# Nanobody replacements against an EcoEI R protein C-terminal domain-containing protein

The target was an EcoEI R protein C-terminal domain-containing protein from Streptomyces.

Target sequence: MPEQNESGHKLAGRLYATMRVLKSLTEPSGPKPAGDEELTGQDSPRERVQALKLDLFNDLVATVQKGRHAKAVDEMFRAMPALVPRQSVAFDKNLGERGLAEFNAGYRAQLADLKEAFPELVE

Starting nanobody, numbered sequentially along its chain: QVQLVETGGGLVQAGGSLRLSCATSGFTSNYFMAGWYRQAPGKERELVASIYFDGYPKYADSVKGRFTISRDNAKNTISLEMNSLKPDDTAVYYCNILDLELLEYANWGQGTQVTVSS

In silico complex, binder last:
Amino acid sequence: MPEQNESGHKLAGRLYATMRVLKSLTEPSGPKPAGDEELTGQDSPRERVQALKLDLFNDLVATVQKGRHAKAVDEMFRAMPALVPRQSVAFDKNLGERGLAEFNAGYRAQLADLKEAFPELVE
Amino acid sequence: QVQLVETGGGLVQAGGSLRLSCATSGFTSNYFMAGWYRQAPGKERELVASIYFDGYPKYADSVKGRFTISRDNAKNTISLEMNSLKPDDTAVYYCNILDLELLEYANWGQGTQVTVSS
Repeated sequence: MPEQNESGHKLAGRLYATMRVLKSLTEPSGPKPAGDEELTGQDSPRERVQALKLDLFNDLVATVQKGRHAKAVDEMFRAMPALVPRQSVAFDKNLGERGLAEFNAGYRAQLADLKEAFPELVE
Repeated sequence: QVQLVETGGGLVQAGGSLRLSCATSGFTSNYFMAGWYRQAPGKERELVASIYFDGYPKYADSVKGRFTISRDNAKNTISLEMNSLKPDDTAVYYCNILDLELLEYANWGQGTQVTVSS
């Protein structure tokens, strides 16, 4: 459901969830994101995305070359532009209490959507 | 700082064609999604067509088969060929570009007016 008039913090939460799932696919023995996870702290969405250390182009190429999840990777990658907030402040500033709540709402909503579409990728 | 300049709009009869051009400067990433958007009076800005760095295009249903997005790497331009224009296509057209490494859109330009008369 990208491009609905969601807040920038909620969109950022959706983007982070998507990137966490993509990251988990590059580490097949690592933990999968959990749909009931609650994120804490005040780090900005950009800081959280950067902490994933996901190299979208090198890491995703390696995942696709292994032949697993190529369709899911393509669909998530193609959906990402709609999840990038148009106003950078929602992405670059530390989260306050309301911002964190919106970020979590987007995060959980996106994981729920991804679990429905690709059940094997989300706990 | 990325700069975007839209040109090519104008007045055209229904059934006619226009070609819009988006000049980009200051953009250096090889990984991007570029798009054309439009905003009619009283409506929200909507994505009309997009093209990724690998040349993969996508279109809104309302323009499929009539509009073609393309990119000229040598000239740093993103173009929108608009054929079989309808009065409902009347809007200000804007381009934007998303840097997929920085996860940032550029600032919006002034846009270019397209008016389709019946």

All structures and binding effects here were computed, and none were measured.

## Round 1: L98T+E104V

L98T+E104V, both in CDR3, was expected to reduce affinity, so the starting nanobody remained the working design. Leu98 had rested against the target's Pro81 and Val84, while Glu104 formed a salt bridge with target Arg46 but lay near the similarly charged target Asp92. The variant had no reliable binding pose. Lost hydrophobic contact, the lost charge pair or both could have been responsible.

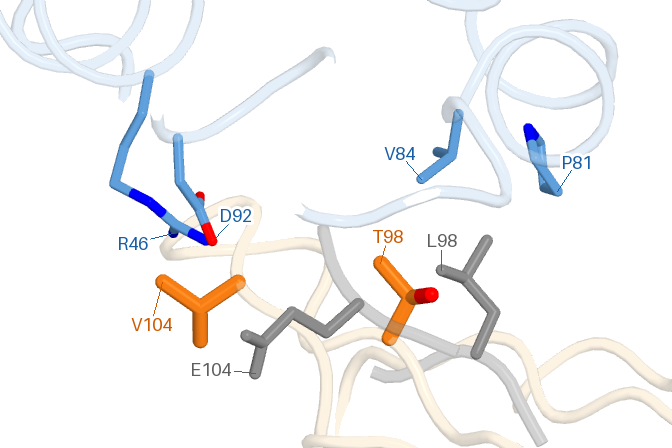
L98T+E104V near target Arg46, Pro81, Val84 and Asp92, with old side chains gray, new ones orange and target residues blue. Each close-up shows one of several predicted models, with close polar atoms joined by dashes; the text goes by what most predictions agree on, which may be fewer bonds.

## Round 2: Y31S

Y31S in CDR1 was also expected to reduce affinity and was dropped. Tyr31 had packed against Phe57, on a target helix, and with serine the nanobody could not be placed with confidence. Serine was probably too small and polar to cover that aromatic surface.

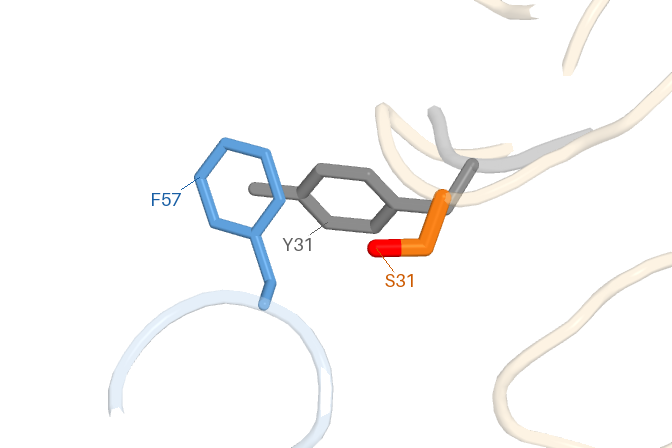
Y31S beside target Phe57.

## Round 3: Y31D

With Y31D, the expectation was again reduced affinity, and Tyr31 stayed. No dependable complex emerged. Aspartate is short and charged, which presumably made it a poor substitute for a ring lying against the target's Phe57.

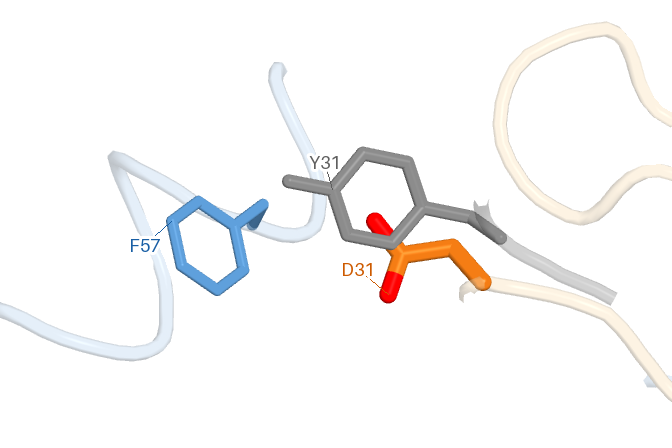
Y31D beside target Phe57.

## Round 4: L103I

The CDR3 replacement L103I was expected to reduce affinity and was not kept. Leu103 had nestled against the target's helical Met19 and Phe91, whereas isoleucine left the pose uncertain. The two side chains are isomers, so shape likely mattered: isoleucine branches closer to the backbone.

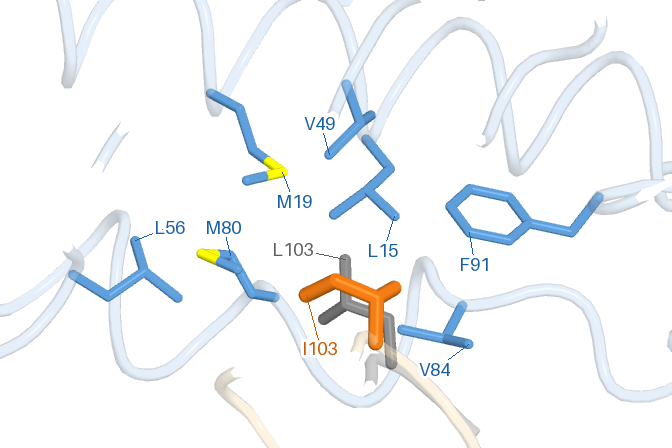
L103I among target Leu15, Met19, Val49, Leu56, Met80, Val84 and Phe91.

## Round 5: F53H+Y56N

Reduced affinity was expected from F53H+Y56N in CDR2, and the pair was discarded. The nanobody's Phe53 had contacted target Phe57 and Phe77, while its Tyr56 only grazed target Arg78. The variant's binding mode was unresolved. Putting a more polar histidine against two phenylalanines was a plausible cause, but neither replacement was tried alone.

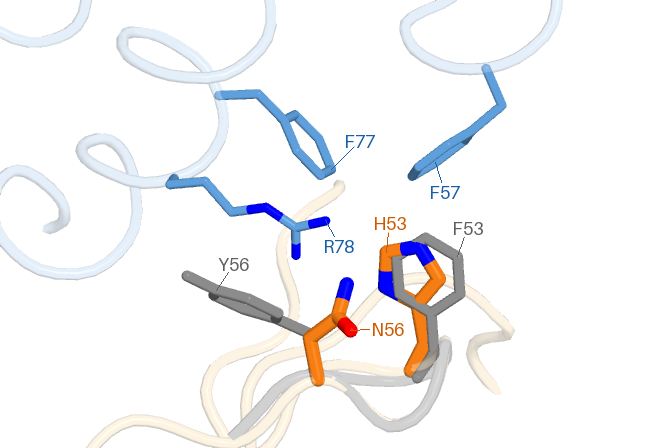
F53H+Y56N laid onto the earlier design's pose, with target Phe57, Phe77 and Arg78.

## Round 6: Y52N

Y52N, also in CDR2, was expected to reduce affinity, leaving the working design unchanged. Tyr52 had packed against target Arg78 and Pro81 and hydrogen-bonded to the Arg78 backbone. Asparagine gave no trustworthy pose. It can form hydrogen bonds, but probably could not replace the ring's reach and broad surface.

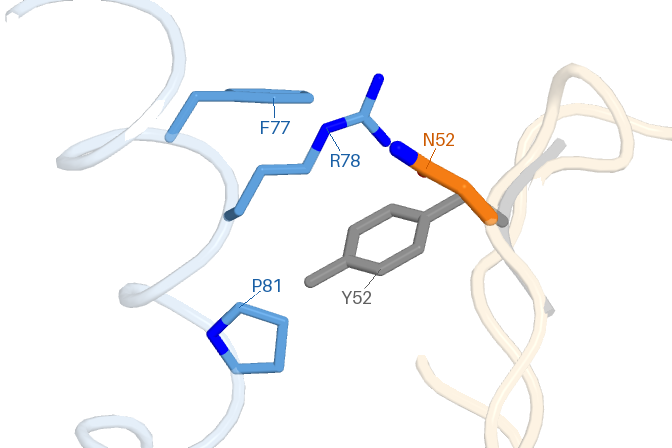
Y52N laid onto the earlier design's pose, with target Phe77, Arg78 and Pro81.

## Round 7: Y52T

For Y52T, affinity was likewise expected to fall, and the replacement was set aside. The prediction did not settle on a complex. Threonine retained a hydroxyl but no ring to lay against target Arg78 and Pro81, again suggesting a need for aromatic packing.

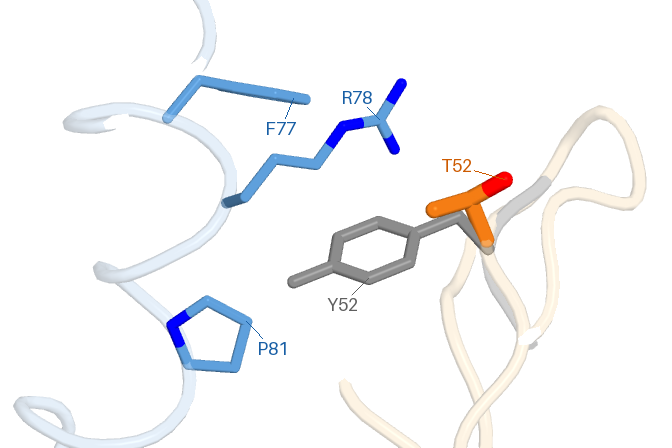
Y52T laid onto the earlier design's pose, with target Phe77, Arg78 and Pro81.

## Round 8: Y31M

Y31M was expected to enhance affinity and became the working design. Met31 only brushed target Phe57, where tyrosine had packed, but the neighboring nanobody residue Phe32 gained contacts with target Phe77, Met80 and Pro81. The benefit may therefore have been indirect, with a flexible hydrophobic side chain letting CDR1 settle differently.

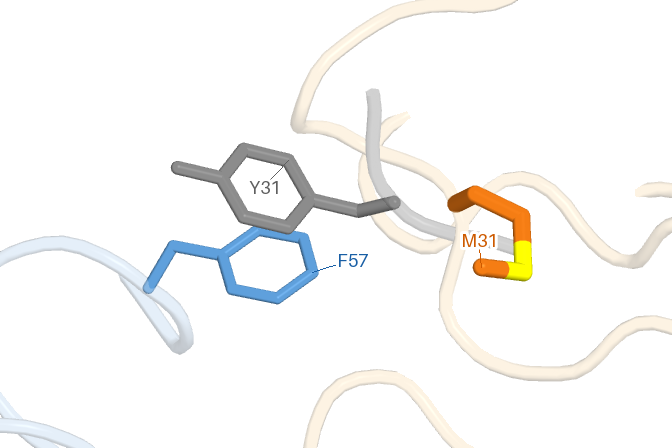
Y31M beside target Phe57.

## Round 9: Y105F

A large reduction in affinity was expected for Y105F in CDR3, so Tyr105 was retained. It had packed against Val84 and Arg86 in a target loop and hydrogen-bonded to the backbone of target Pro81. With phenylalanine, the pose became unreliable. Only the hydroxyl had been removed, which pointed to an important hydrogen-bonding role for that group.

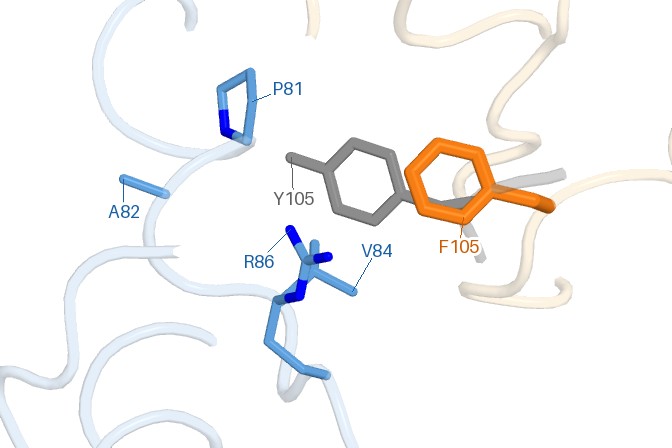
Y105F near target Pro81, Ala82, Val84 and Arg86.

## Round 10: Y52F

Y52F was expected to enhance affinity and joined Met31 in the working design. Phe52 kept the packing against target Arg78 and Pro81 while giving up the hydrogen bond to the Arg78 backbone. A partly buried hydroxyl must shed water, and here its bond may not have repaid that cost. The same chemical change thus had opposite predicted effects at nanobody positions 52 and 105.

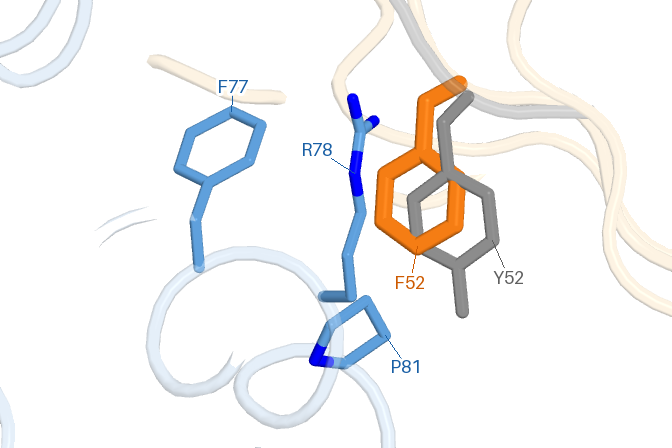
Y52F near target Phe77, Arg78 and Pro81.

## Round 11: M31Y+P57I

The pair M31Y+P57I was expected to enhance affinity, and both were carried forward. Met31 had no lasting target contact by this stage, and the restored tyrosine packed against target Phe57 again. The nanobody's position 57, in CDR2, made no consistent contact as either proline or isoleucine.

Elsewhere, nanobody Glu44, Phe52 and Glu101 gained contacts with target Asn5, Phe77 and Phe57, respectively. Nanobody Phe32 lost target Phe77 and Met80, and Tyr37 lost a hydrogen bond to target Arg86. Removing proline may have relaxed CDR2, but neither replacement could be credited alone.

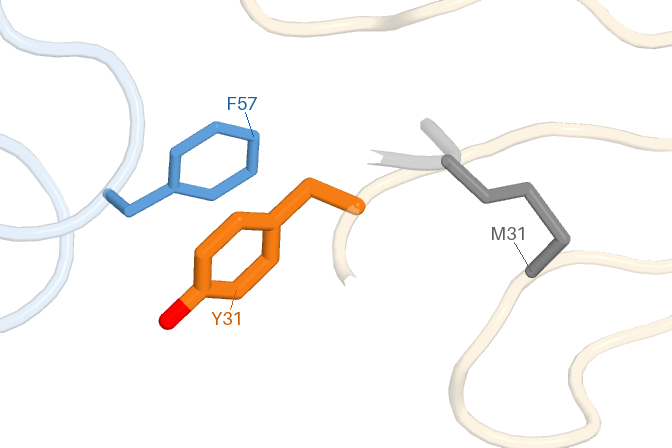
M31Y beside target Phe57.

## Round 12: D54W+E101V

D54W+E101V was expected to reduce affinity sharply and was rejected. Asp54 in CDR2 had formed a salt bridge with target Arg78, and Glu101 in CDR3 had leaned against target Phe57. No credible pose remained. Trading a charge pair for a bulky ring could explain this, although the shorter valine may also have contributed.

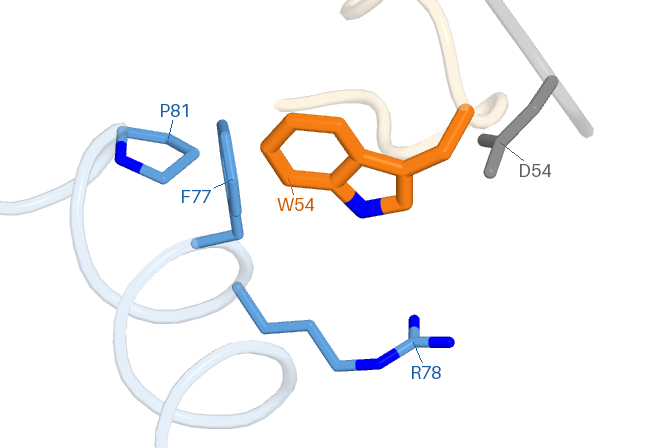
D54W near target Phe77, Arg78 and Pro81.

## Round 13: F52D

Affinity was expected to drop steeply with F52D, so Phe52 stayed. Its ring had contacted target Phe77, Arg78 and Pro81, and aspartate left the complex poorly defined. Even with an arginine nearby, this site seemed to favor a nonpolar surface over a negative charge.

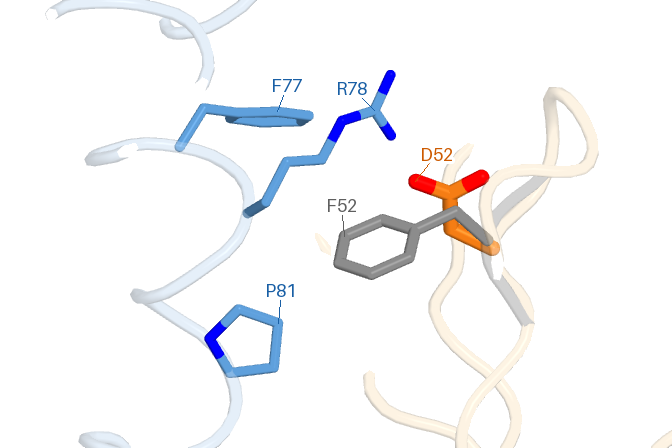
F52D laid onto the earlier design's pose, with target Phe77, Arg78 and Pro81.

## Round 14: Y31I

Y31I was expected to reduce affinity greatly and went no further. Isoleucine did not maintain tyrosine's contact with target Phe57, and the pose moved. Nanobody Glu44, Phe52 and Glu101 lost the contacts gained in round 11. New ones did not compensate: nanobody Phe32 met target Pro81, Leu100 met target Leu56, and Glu104 formed a salt bridge with target Arg46. Since methionine had been accepted earlier, isoleucine's shorter reach or branching near the backbone was the likely problem.

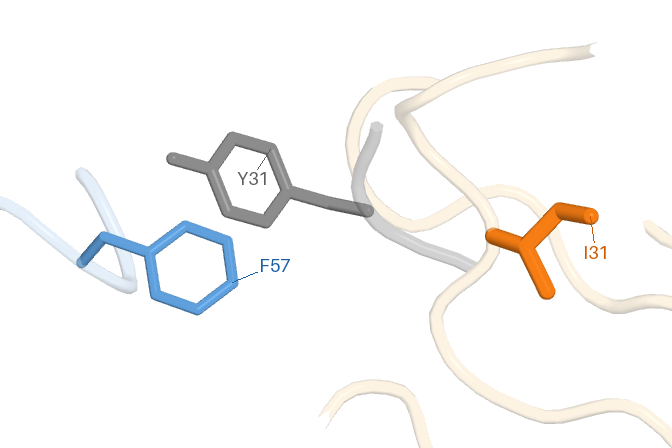
Y31I beside target Phe57.

## Round 15: Y105S

With Y105S, a large reduction in affinity was expected, and the working design stood. The nanobody no longer had a convincing placement. Serine lacked the ring that had packed against target Val84 and Arg86, and its hydroxyl was probably too far from the Pro81 backbone. Together with Y105F, this suggested that both parts of tyrosine were needed.

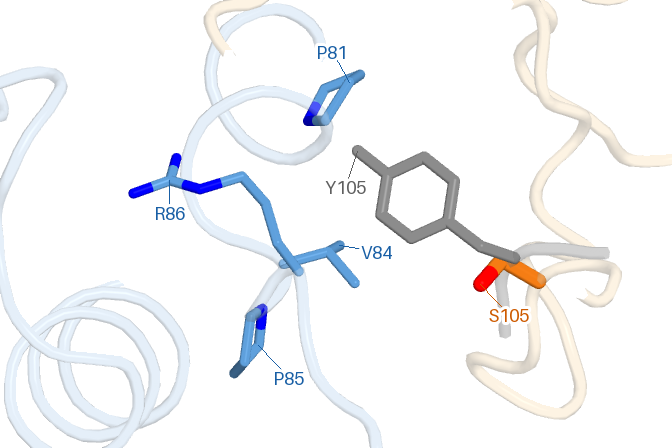
Y105S near target Pro81, Val84, Pro85 and Arg86.

## Round 16: A34M

A34M in CDR1 was expected to enhance affinity and entered the working design. Neither side chain made sustained contact with the target. However, nanobody Tyr37, Leu47 and Lys58 gained packing against target Arg86, Pro81 and Arg78, respectively. Methionine may have filled space within the nanobody and adjusted its binding face, though the contacts did not establish a mechanism.

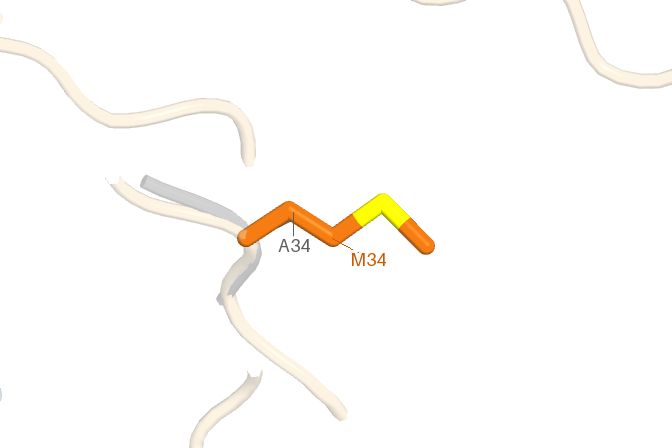
A34M, with no target residue close enough to be drawn.

## Round 17: Y31V+L103V

Y31V+L103V was expected to reduce affinity substantially and was not adopted. Val31 only skimmed target Phe57, where tyrosine had packed. Leu103 had packed against target Met19 and Phe91 and made a backbone hydrogen bond to target Arg46, whereas Val103 made only glancing contacts with target Leu15, Arg46, Val84 and Phe91.

In the altered pose, nanobody Phe32 and Leu100 reached target Phe77 and Leu56. Framework residues Tyr37 and Arg45 lost their packing against target Arg86, and nanobody Glu46 lost its hydrogen bond to target Gln4. Both valines echoed the earlier isoleucine results, but their effects could not be separated.

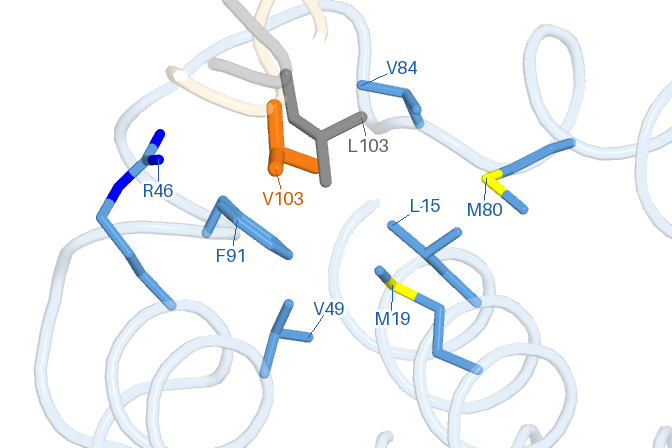
L103V among target Leu15, Met19, Arg46, Val49, Met80, Val84 and Phe91.

## Round 18: F52Y

F52Y was expected to reduce affinity by a wide margin, so Phe52 was kept. Tyrosine restored the hydrogen bond to the target's Arg78 backbone and still packed against Arg78 and Pro81, but no longer against Phe77. Nanobody Tyr37 lost target Arg86, nanobody Glu46 lost target Gln4, and Glu104 came near the negative charge of target Asp92. As in round 10, the hydroxyl appeared to cost more than it gave.

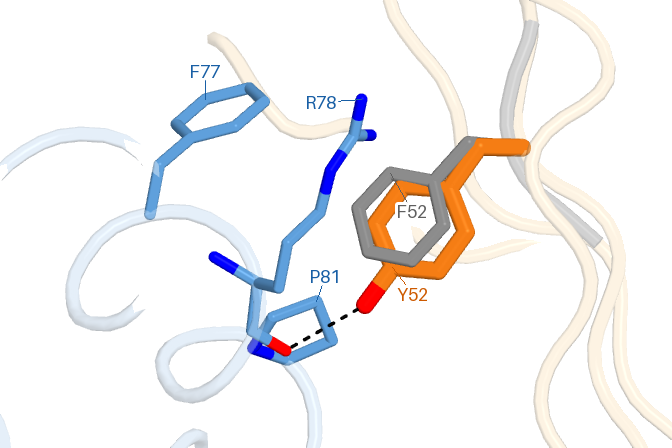
F52Y near target Phe77, Arg78 and Pro81.

## The final design

The best design was the one from round 16, carrying A34M+Y52F+P57I, with position 31 back at its original tyrosine. It had a confidently predicted interface and was expected to enhance affinity greatly over the start.

Final sequence: QVQLVETGGGLVQAGGSLRLSCATSGFTSNYFMMGWYRQAPGKERELVASIFFDGYIKYADSVKGRFTISRDNAKNTISLEMNSLKPDDTAVYYCNILDLELLEYANWGQGTQVTVSS

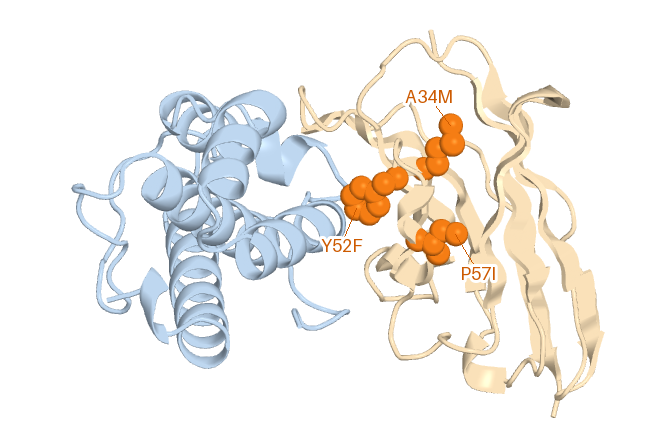
The final complex, with the target pale blue, the nanobody pale orange and side chains that differ from the start as orange spheres.

## What this target wants from a binder

The predictions favored aromatic side chains against the target's helical Phe57, Phe77, Arg78 and Pro81. Nanobody Tyr31 and Phe53 met Phe57, and Phe52 covered the other three, doing better without a hydroxyl. Methionine also served at position 31 in an earlier design. Nanobody Asp54 supplied a negative partner for Arg78, though it was never replaced alone.

In CDR3, the predictions favored leucine at position 103 against target Met19 and Phe91, with the backbones of Leu102 and Leu103 bonding to target Arg46. Leu98 provided hydrophobic contact with target Pro81 and Val84. Position 105 appeared to need a full tyrosine, which in the final complex packed against target Val84 and Arg86 and hydrogen-bonded to the Val84 backbone. Framework residues Tyr37, Arg45 and Trp108 also gathered around target Arg86.

Away from direct contact, nanobody Met34 was favored, as was Ile57 in combination with Tyr31. The predictions argued against small polar or acidic side chains at nanobody positions 31 and 52, side chains branched near the backbone at 31 and 103, and removing either the ring or the hydroxyl of Tyr105.